# Mutating an antibody Fv against a Haloarcula S-adenosylmethionine decarboxylase family protein

The surface covered by this Fv was a largely helical, acid-rich face, bordered by loops and a short strand. It belonged to an S-adenosylmethionine decarboxylase family protein from Haloarcula. All structures and binding outcomes here were computed, and none were measured.

Target sequence: MRESEVRVCDVFGVPPAVLRERDGLMSRLTDACEDAGLTILDEVHHDFESGGEGFTSVLLLVESHLAVHTWPEEEYVALTLDTSWQRDLTAELVDEMLAEIPHDSVTVETVTRQPKR

Starting Fv: VH: EVQLVESGGGLVQPGGSLRLSCAASGFTPNYNRVHWVRQAPGKGLEWVASINLNTGTTYYADSVKGRFTISADTSKNTAYLQMNSLRAEDTAVYYCARRLKGGFFQYWGQGTLVTVSS VL: DIQMTQSPSSLSASVGDRVTITCRASQSIYNYLAWYQQKPGKAPKLLIYSASTLQSGVPSRFSGSRSGTDFTLTISSLQPEDFATYYCQQKFPISWTFGQGTKVEIK

A model of the two together, with the target as the first chain:
Amino acid sequence: MRESEVRVCDVFGVPPAVLRERDGLMSRLTDACEDAGLTILDEVHHDFESGGEGFTSVLLLVESHLAVHTWPEEEYVALTLDTSWQRDLTAELVDEMLAEIPHDSVTVETVTRQPKR
Amino acid sequence: EVQLVESGGGLVQPGGSLRLSCAASGFTPNYNRVHWVRQAPGKGLEWVASINLNTGTTYYADSVKGRFTISADTSKNTAYLQMNSLRAEDTAVYYCARRLKGGFFQYWGQGTLVTVSS
Amino acid sequence: DIQMTQSPSSLSASVGDRVTITCRASQSIYNYLAWYQQKPGKAPKLLIYSASTLQSGVPSRFSGSRSGTDFTLTISSLQPEDFATYYCQQKFPISWTFGQGTKVEIK
Repeated sequence: MRESEVRVCDVFGVPPAVLRERDGLMSRLTDACEDAGLTILDEVHHDFESGGEGFTSVLLLVESHLAVHTWPEEEYVALTLDTSWQRDLTAELVDEMLAEIPHDSVTVETVTRQPKR
Repeated sequence: EVQLVESGGGLVQPGGSLRLSCAASGFTPNYNRVHWVRQAPGKGLEWVASINLNTGTTYYADSVKGRFTISADTSKNTAYLQMNSLRAEDTAVYYCARRLKGGFFQYWGQGTLVTVSS
Repeated sequence: DIQMTQSPSSLSASVGDRVTITCRASQSIYNYLAWYQQKPGKAPKLLIYSASTLQSGVPSRFSGSRSGTDFTLTISSLQPEDFATYYCQQKFPISWTFGQGTKVEIK
């Protein structure tokens, strides 16, 4: 079983309109995943009616996932990308996703999983 | 090599129906979303509809909502546009298109002509 | 819905001229704009995406820029093969709206 990586991205200064338009943002992010050669198996979405009218979306990918949480009132989105099981995930995919999101700054942390007991 | 081939265009009377097909061949990473774009004779481009072949998610232009239905057969790598209640203003060349990174259309078919007239 | 106002609707130019075509969006679309070239009887060809990024294989005489809701396509030195109709297109948020086109004709 291969070592796997999870990319945790905190994206700041995002226009609220971008973060309220779930279909627009997720269409662009699904496109980025598919361009990188990932296959989307399923999607789950929830729109929040209170607060800044953000959303949570999770894409089930072949042997991986992308999670997206938006806070339009904070101009903030949290991305979690786990894609390392069956292909070389490069910083290029993270860069492509971030190019689809207008932002002032981002922090990216990598968490490594080593599946042994 | 990526190829997109539209078919199914023709002459139809107002109120009639036609079904267009867009068959794709060659492997590309963006086969998963198909768009239809039309161009009336001597006029500009108008986006019509899209479908994601993996998720089945569809979007429609307001000018065709309720009359047109986009669908797909993923086993044949083919998208369809069912056009009902056709009007003279639907007369156009219909292109299928697929996107490049950044979500804009790099891949286009040659178009199929739909003529709606008495 | 977002409207794209493209100008001019046509222009005449000579080989070697600098050509500028403008699109204005009715609201902010950020950098979600592309430029296409279309020759008679052919499907459109993508030139520029994300407002200023040149598509692979497109000559460097083509460039795109953005100022607020105004977008510009520039051809720095017009060539014979550049006589065509040009379209802008936006995609924000779930909307794919084209400008009405600009025909570039030989003078």

H: and L: mark heavy- and light-chain residues, and unprefixed residues belong to the target. Numbering is sequential along each chain. Each step was built on and compared with the best design so far, called the reference.

At the start, H:Arg99 formed salt bridges with Asp31, Glu34 and Asp35. On the light chain, L:Tyr30 covered Pro15, Val18 and Pro102, L:Tyr32 lay against Arg28, and L:Lys91 paired with Glu100.

## Step 1: H:N52R

Against the target, the H:N52R variant was predicted to perform far better than the starting design. In CDR-H2, the asparagine had only grazed Glu34. Arginine rested against Thr30 and formed salt bridges with Asp31 and Glu34, so its reach and positive charge probably explained the gain. This variant became the reference.

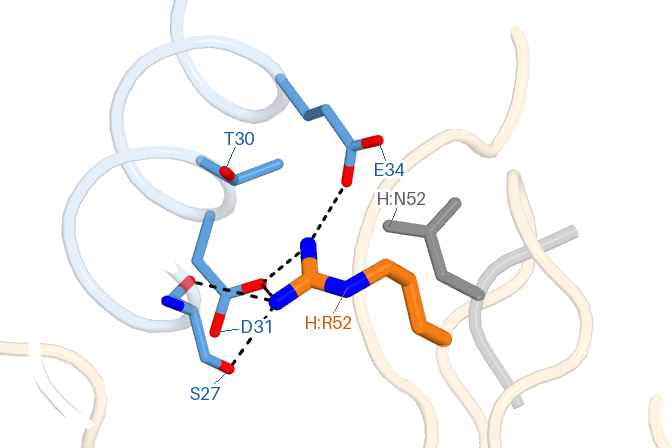
H:N52R near Thr30, Asp31 and Glu34, with the old side chain gray, the new one orange and target residues blue. Dashes in these pictures mark polar contacts in a single prediction; a bond that most other predictions lack is treated as absent in the text.

## Step 2: H:Y31L, L:N31M and L:I94R

With H:Y31L, L:N31M and L:I94R, predicted affinity fell sharply, and the set was dropped. The original residues had touched Glu34, Pro102 and the Asp23–Gly24 pair, respectively. The variant could not be placed reliably on the target, so there were no new contacts to explain the loss.

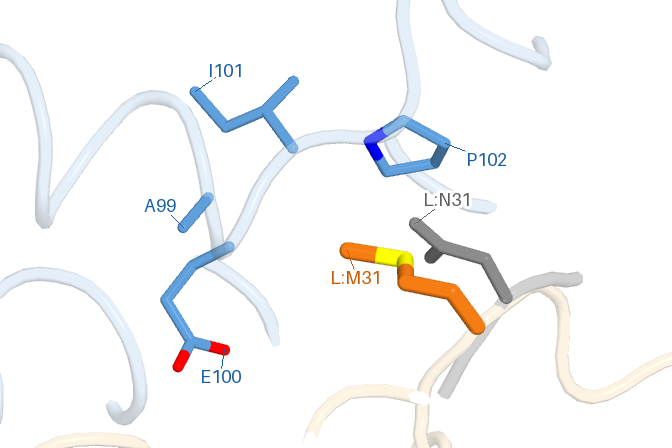
L:N31M near Ala99, Glu100, Ile101 and Pro102.

## Step 3: H:R99M, L:Y32W and L:S50Y

Relative to the reference, H:R99M, L:Y32W and L:S50Y made the predicted interaction much weaker and were discarded. No dependable binding geometry emerged. Methionine could not reproduce the salt bridges from H:Arg99 to Asp31 and Asp35. The larger light-chain rings may also have crowded the area where L:Tyr32 had met Arg28 and Glu100, and L:Ser50 had brushed Ala99.

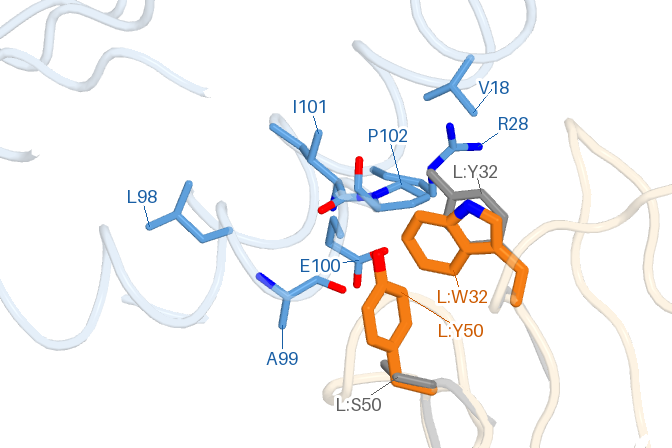
L:Y32W and L:S50Y near Arg28, Ala99 and Glu100, with the variant overlaid on the earlier pose.

## Step 4: H:Y31E, H:N32M and L:I94A

For the H:Y31E, H:N32M and L:I94A variant, modelled binding was far worse, and the reference stayed. Its placement was uncertain too. Glutamate put a negative charge where tyrosine had leaned on Glu34, which may have been repulsive. Methionine replaced a polar residue near Glu34 and Asp35, and alanine offered less surface to Asp23 and Gly24.

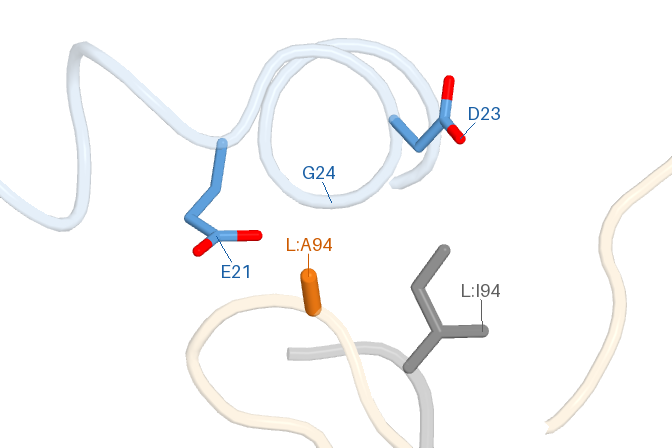
L:I94A near Glu21, Asp23 and Gly24.

## Step 5: H:R33P, H:G103S and L:F92Y

The H:R33P, H:G103S and L:F92Y variant was predicted to perform far worse and was set aside. Proline gave up the hydrogen bond to Ser27 and salt bridge to Asp31 that H:Arg33 had made. The backbone hydrogen bond from H:Gly103 to Glu100 also disappeared. L:Tyr92 traded contact with Val18 for a hydrogen bond to Glu21, apparently too little compensation.

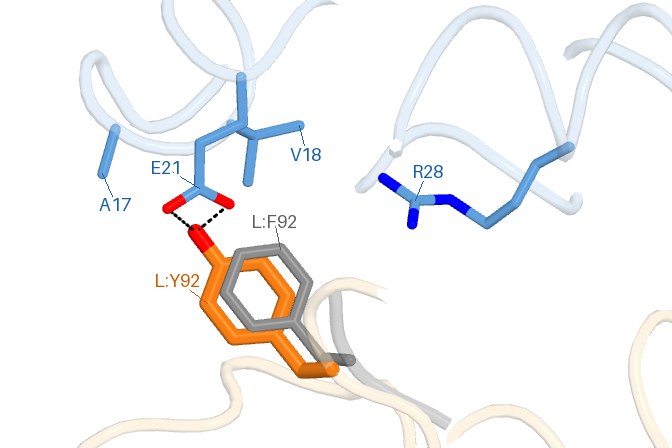
L:F92Y near Val18, Glu21 and Arg28.

## Step 6: H:Y31N, H:R52I and L:S95P

After H:Y31N, H:R52I and L:S95P, computed affinity decreased, so none was kept. Isoleucine lost the salt bridges to Asp31 and Glu34 and merely skimmed Glu43, a likely cause given step 1. H:Asn31 no longer held Glu34, and L:95 had no lasting target contact before or after. The Fv shifted, and L:Lys91 parted from Glu100.

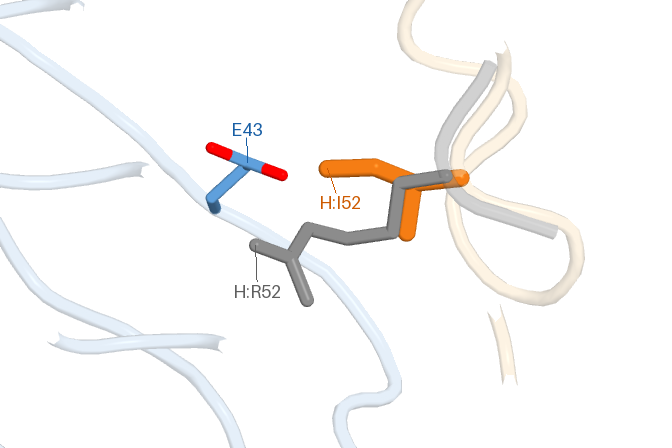
H:R52I near Glu43, with the old binder overlaid on the new pose.

## Step 7: H:R33K, H:R99K and L:P93T

Together, H:R33K, H:R99K and L:P93T strengthened the predicted interaction, giving a new reference. H:Lys33 kept the links to Ser27 and Asp31 and added hydrogen bonds to Thr30 and the Ser27 backbone. H:Lys99 stayed paired with Asp35 but lost the Asp31 salt bridge. L:Thr93 still touched Glu21, without the backbone bond to Arg28.

The Fv also shifted, bringing H:Asn30 onto Glu34, Gly37 and Thr39 while separating L:Lys91 from Glu100. The gain may have reflected this new seating as much as any single side chain.

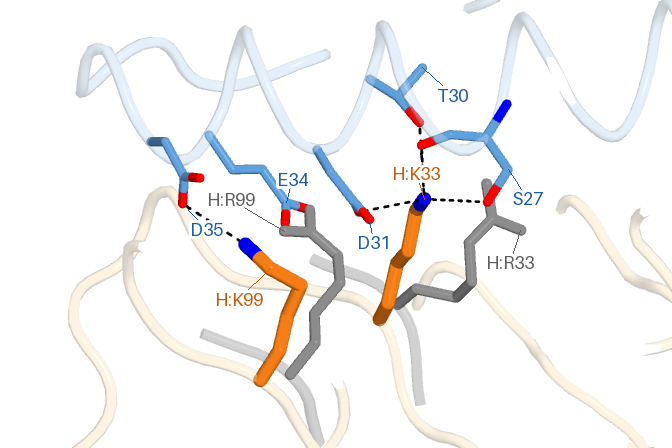
H:R33K and H:R99K near Ser27, Thr30, Asp31 and Asp35, with the old binder overlaid on the new pose.

## Step 8: H:N32R, H:L100G and L:Y32F

With H:N32R, H:L100G and L:Y32F, the interface was expected to bind worse, and the reference was unchanged. H:Arg32 lost the backbone hydrogen bond to Glu34, and neighboring H:Tyr31 let go of Glu34 and Asp35, suggesting a disturbed CDR-H1. H:100 remained marginal to Asp35. L:Phe32 preserved the ring contacts but could not hydrogen-bond to the Glu100 backbone.

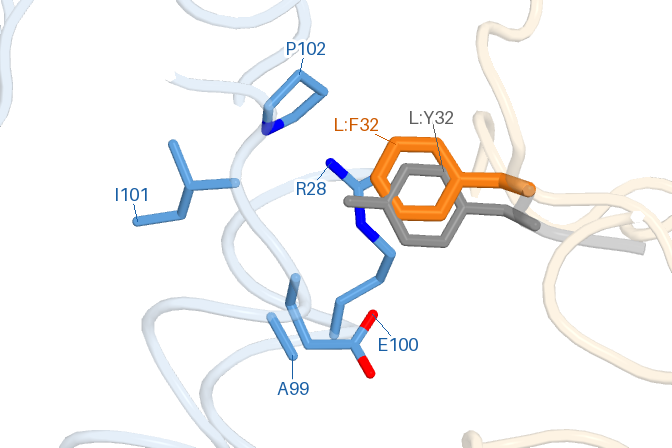
L:Y32F near Arg28, Glu100 and Pro102.

## Step 9: H:V34I, H:K99R and L:Y32F

The H:V34I, H:K99R and L:Y32F variant outperformed the reference in the predictions and replaced it. Where lysine had paired only with Asp35, H:Arg99 bridged Asp31, Glu34 and Asp35, plausibly thanks to its broad guanidinium group. H:34 made no stable target contact in either form. L:Phe32 still covered Arg28, Glu100 and Pro102, so the tyrosine hydroxyl appeared dispensable.

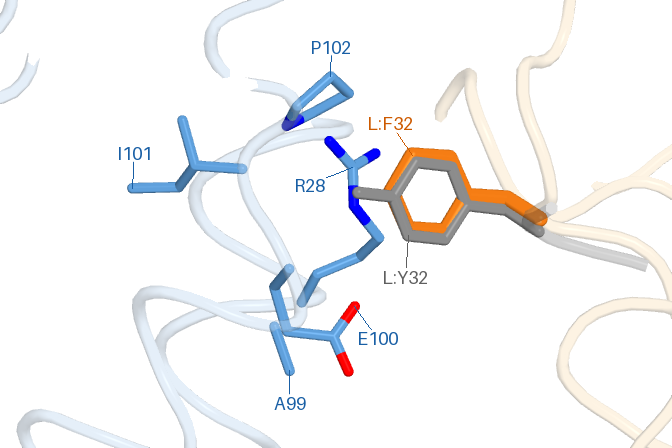
L:Y32F beside Arg28, Ala99, Glu100 and Pro102.

## Step 10: H:T28S

With H:T28S, predicted affinity held about level, and threonine was retained. Neither residue engaged the target consistently, so removing a methyl group from this part of CDR-H1 probably mattered little.

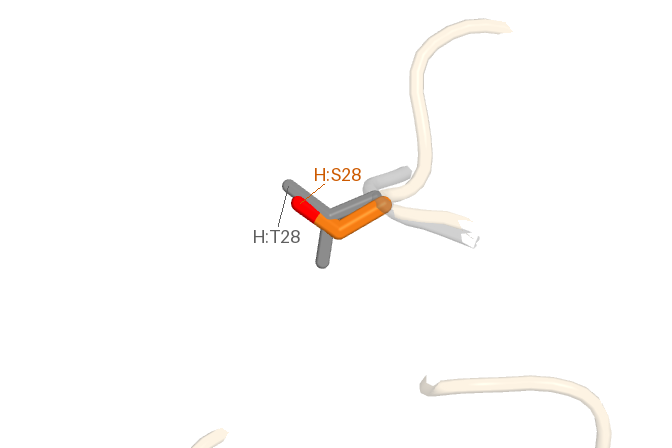
H:T28S, with no target residue close enough to be drawn.

## Step 11: H:Y31N, H:N32R and H:R99K

Relative to the reference, H:Y31N, H:N32R and H:R99K weakened the modelled interaction and were rejected. H:Lys99 kept the Asp31 salt bridge but lost Glu34 and Asp35. H:Asn31 bonded to Asp31 in place of tyrosine's contacts with Glu34 and Asp35. H:Arg32 gained a backbone hydrogen bond to Glu34, but H:Asn30 lost its hold on Glu34 and Gly37. These losses apparently outweighed the new bonds.

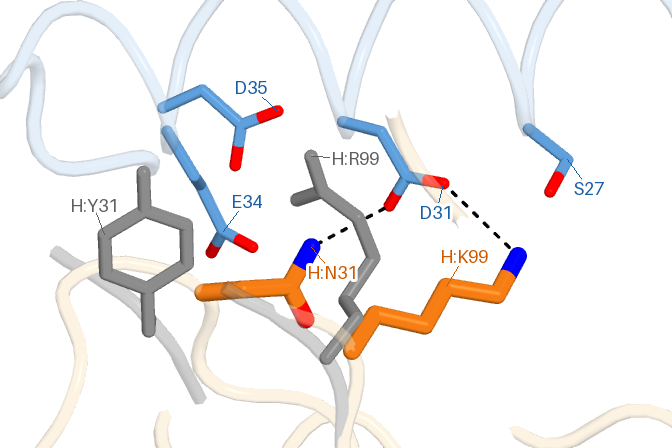
H:R99K and H:Y31N near Asp31, Glu34 and Asp35.

## Step 12: H:N30D, H:Y59K and L:Y30F

For the H:N30D, H:Y59K and L:Y30F variant, predicted binding was worse, so it went no further. H:Asp30 lost the hydrogen bond to the Glu34 backbone and the contacts with Gly37 and Thr39. Aspartate lacks asparagine's amide donor and may have been repelled by this acidic surface. H:Lys59 turned a contact with Asp23 into a salt bridge, and L:Phe30 kept tyrosine's partners, but the set still lost ground.

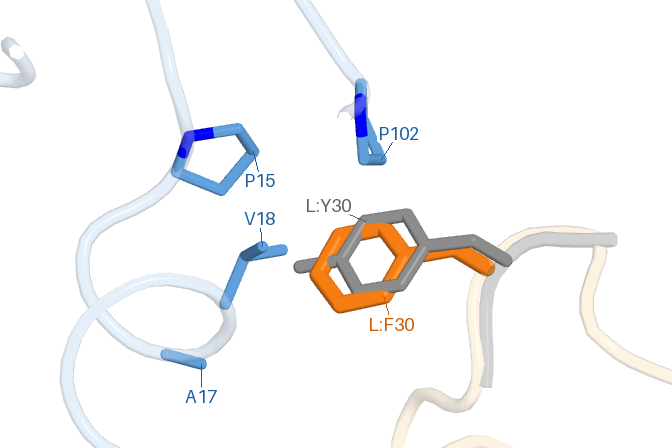
L:Y30F near Pro15, Val18 and Pro102.

## Step 13: H:Y31N, H:L100G and L:I94V

The H:Y31N, H:L100G and L:I94V variant was predicted to perform better and became the reference. The mutated residues' own contacts did not explain this. H:Asn31 gave up tyrosine's bond to Asp35 and only grazed Glu34, H:Gly100 stayed peripheral, and L:Val94 still touched Asp23.

Elsewhere, H:Asn32 gained a backbone hydrogen bond to Glu34, H:Arg52 paired with Asp31, and L:Lys91 paired with Glu100, although H:Lys33 lost some hydrogen bonds. Smaller side chains may have let their neighbors settle. H:Y31N and H:L100G had both appeared in losing sets, so any benefit probably depended on context.

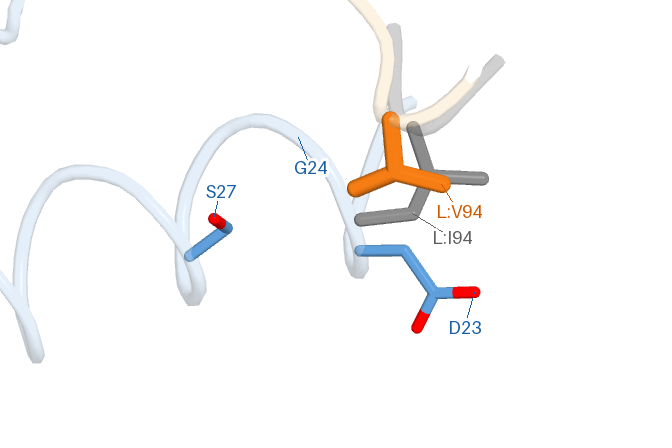
L:I94V near Asp23, Gly24 and Ser27.

## Step 14: H:N32G, H:R52K and L:K91Y

As a result of H:N32G, H:R52K and L:K91Y, computed affinity decreased, and the set was dropped. H:Lys52 paired with Glu43 but lost arginine's links to Thr30, Asp31 and Glu34, suggesting that charge alone was insufficient. H:Gly32 kept only its backbone bond to Glu34. L:Tyr91 stayed against Arg28 but could not form the Glu100 salt bridge.

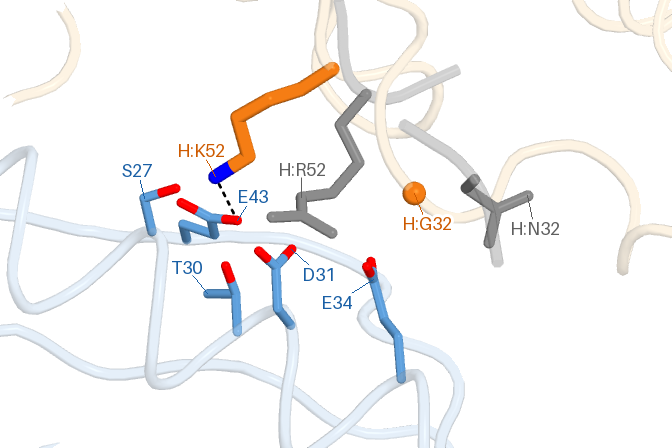
H:R52K and H:N32G near Thr30, Asp31, Glu34 and Glu43.

## Step 15: H:K33W, L:F32Y and L:K91Y

H:K33W, L:F32Y and L:K91Y made the predicted interaction far weaker and were not kept. Tryptophan rested on Ser27 without lysine's hydrogen bond or its salt bridge to Asp31. The Fv shifted, and H:Arg52 lost Asp31 too. L:Tyr32 regained the bond to the Glu100 backbone, and L:Tyr91 added a backbone bond to Arg28 but lost the Glu100 salt bridge. Losing charge pairs was the likeliest cause.

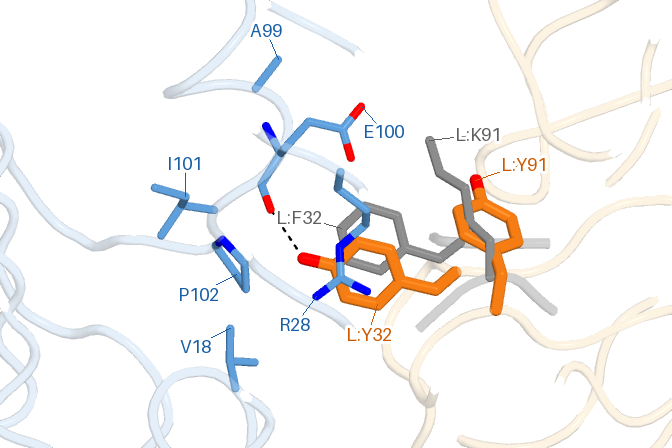
L:F32Y and L:K91Y near Arg28, Glu100 and Pro102.

## The resulting design and what the target wants

The best design came from step 13 and carried H:Y31N, H:R33K, H:V34I, H:N52R, H:L100G, L:Y32F, L:P93T and L:I94V. It was predicted to bind far better than the start, with a confidently modelled interface.

Final Fv: VH: EVQLVESGGGLVQPGGSLRLSCAASGFTPNNNKIHWVRQAPGKGLEWVASIRLNTGTTYYADSVKGRFTISADTSKNTAYLQMNSLRAEDTAVYYCARRGKGGFFQYWGQGTLVTVSS VL: DIQMTQSPSSLSASVGDRVTITCRASQSIYNFLAWYQQKPGKAPKLLIYSASTLQSGVPSRFSGSRSGTDFTLTISSLQPEDFATYYCQQKFTVSWTFGQGTKVEIK

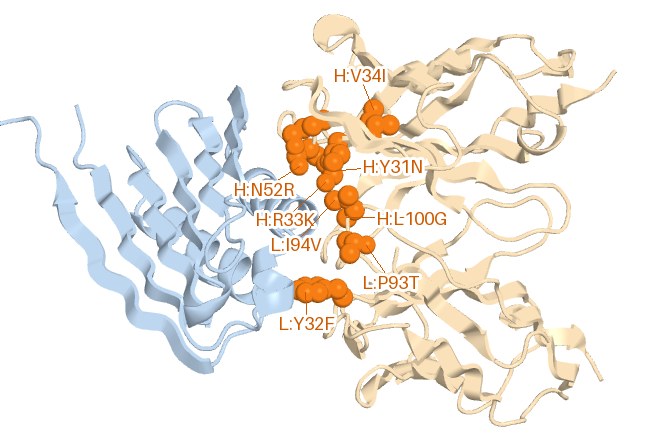
The final complex, with the target pale blue, the binder pale orange and side chains that differ from the start as orange spheres.

Above all, the predictions favored long, positive side chains facing Asp31, Glu34, Asp35 and Glu43. That meant arginine at H:52, the only gain isolated by a single mutation, with lysine or arginine at H:33 and H:99. Arginine appeared to span more of the acidic patch at H:99. The favored designs also kept asparagine at H:30 and H:32, hydrogen-bonding to Glu34.

On the light chain, they kept aromatic rings at L:30, L:32 and L:92 over Pro15, Val18, Arg28 and Pro102. They also had lysine at L:91, within reach of Glu100, and a branched nonpolar residue at L:94 beside Asp23.

The predictions argued against uncharged replacements at H:33, H:52, H:99 or L:91, lysine at H:52, acidic residues at H:30 or H:31, and replacing H:Asn32. Each of these warnings came from combined mutations, so the individual effects remained inferences.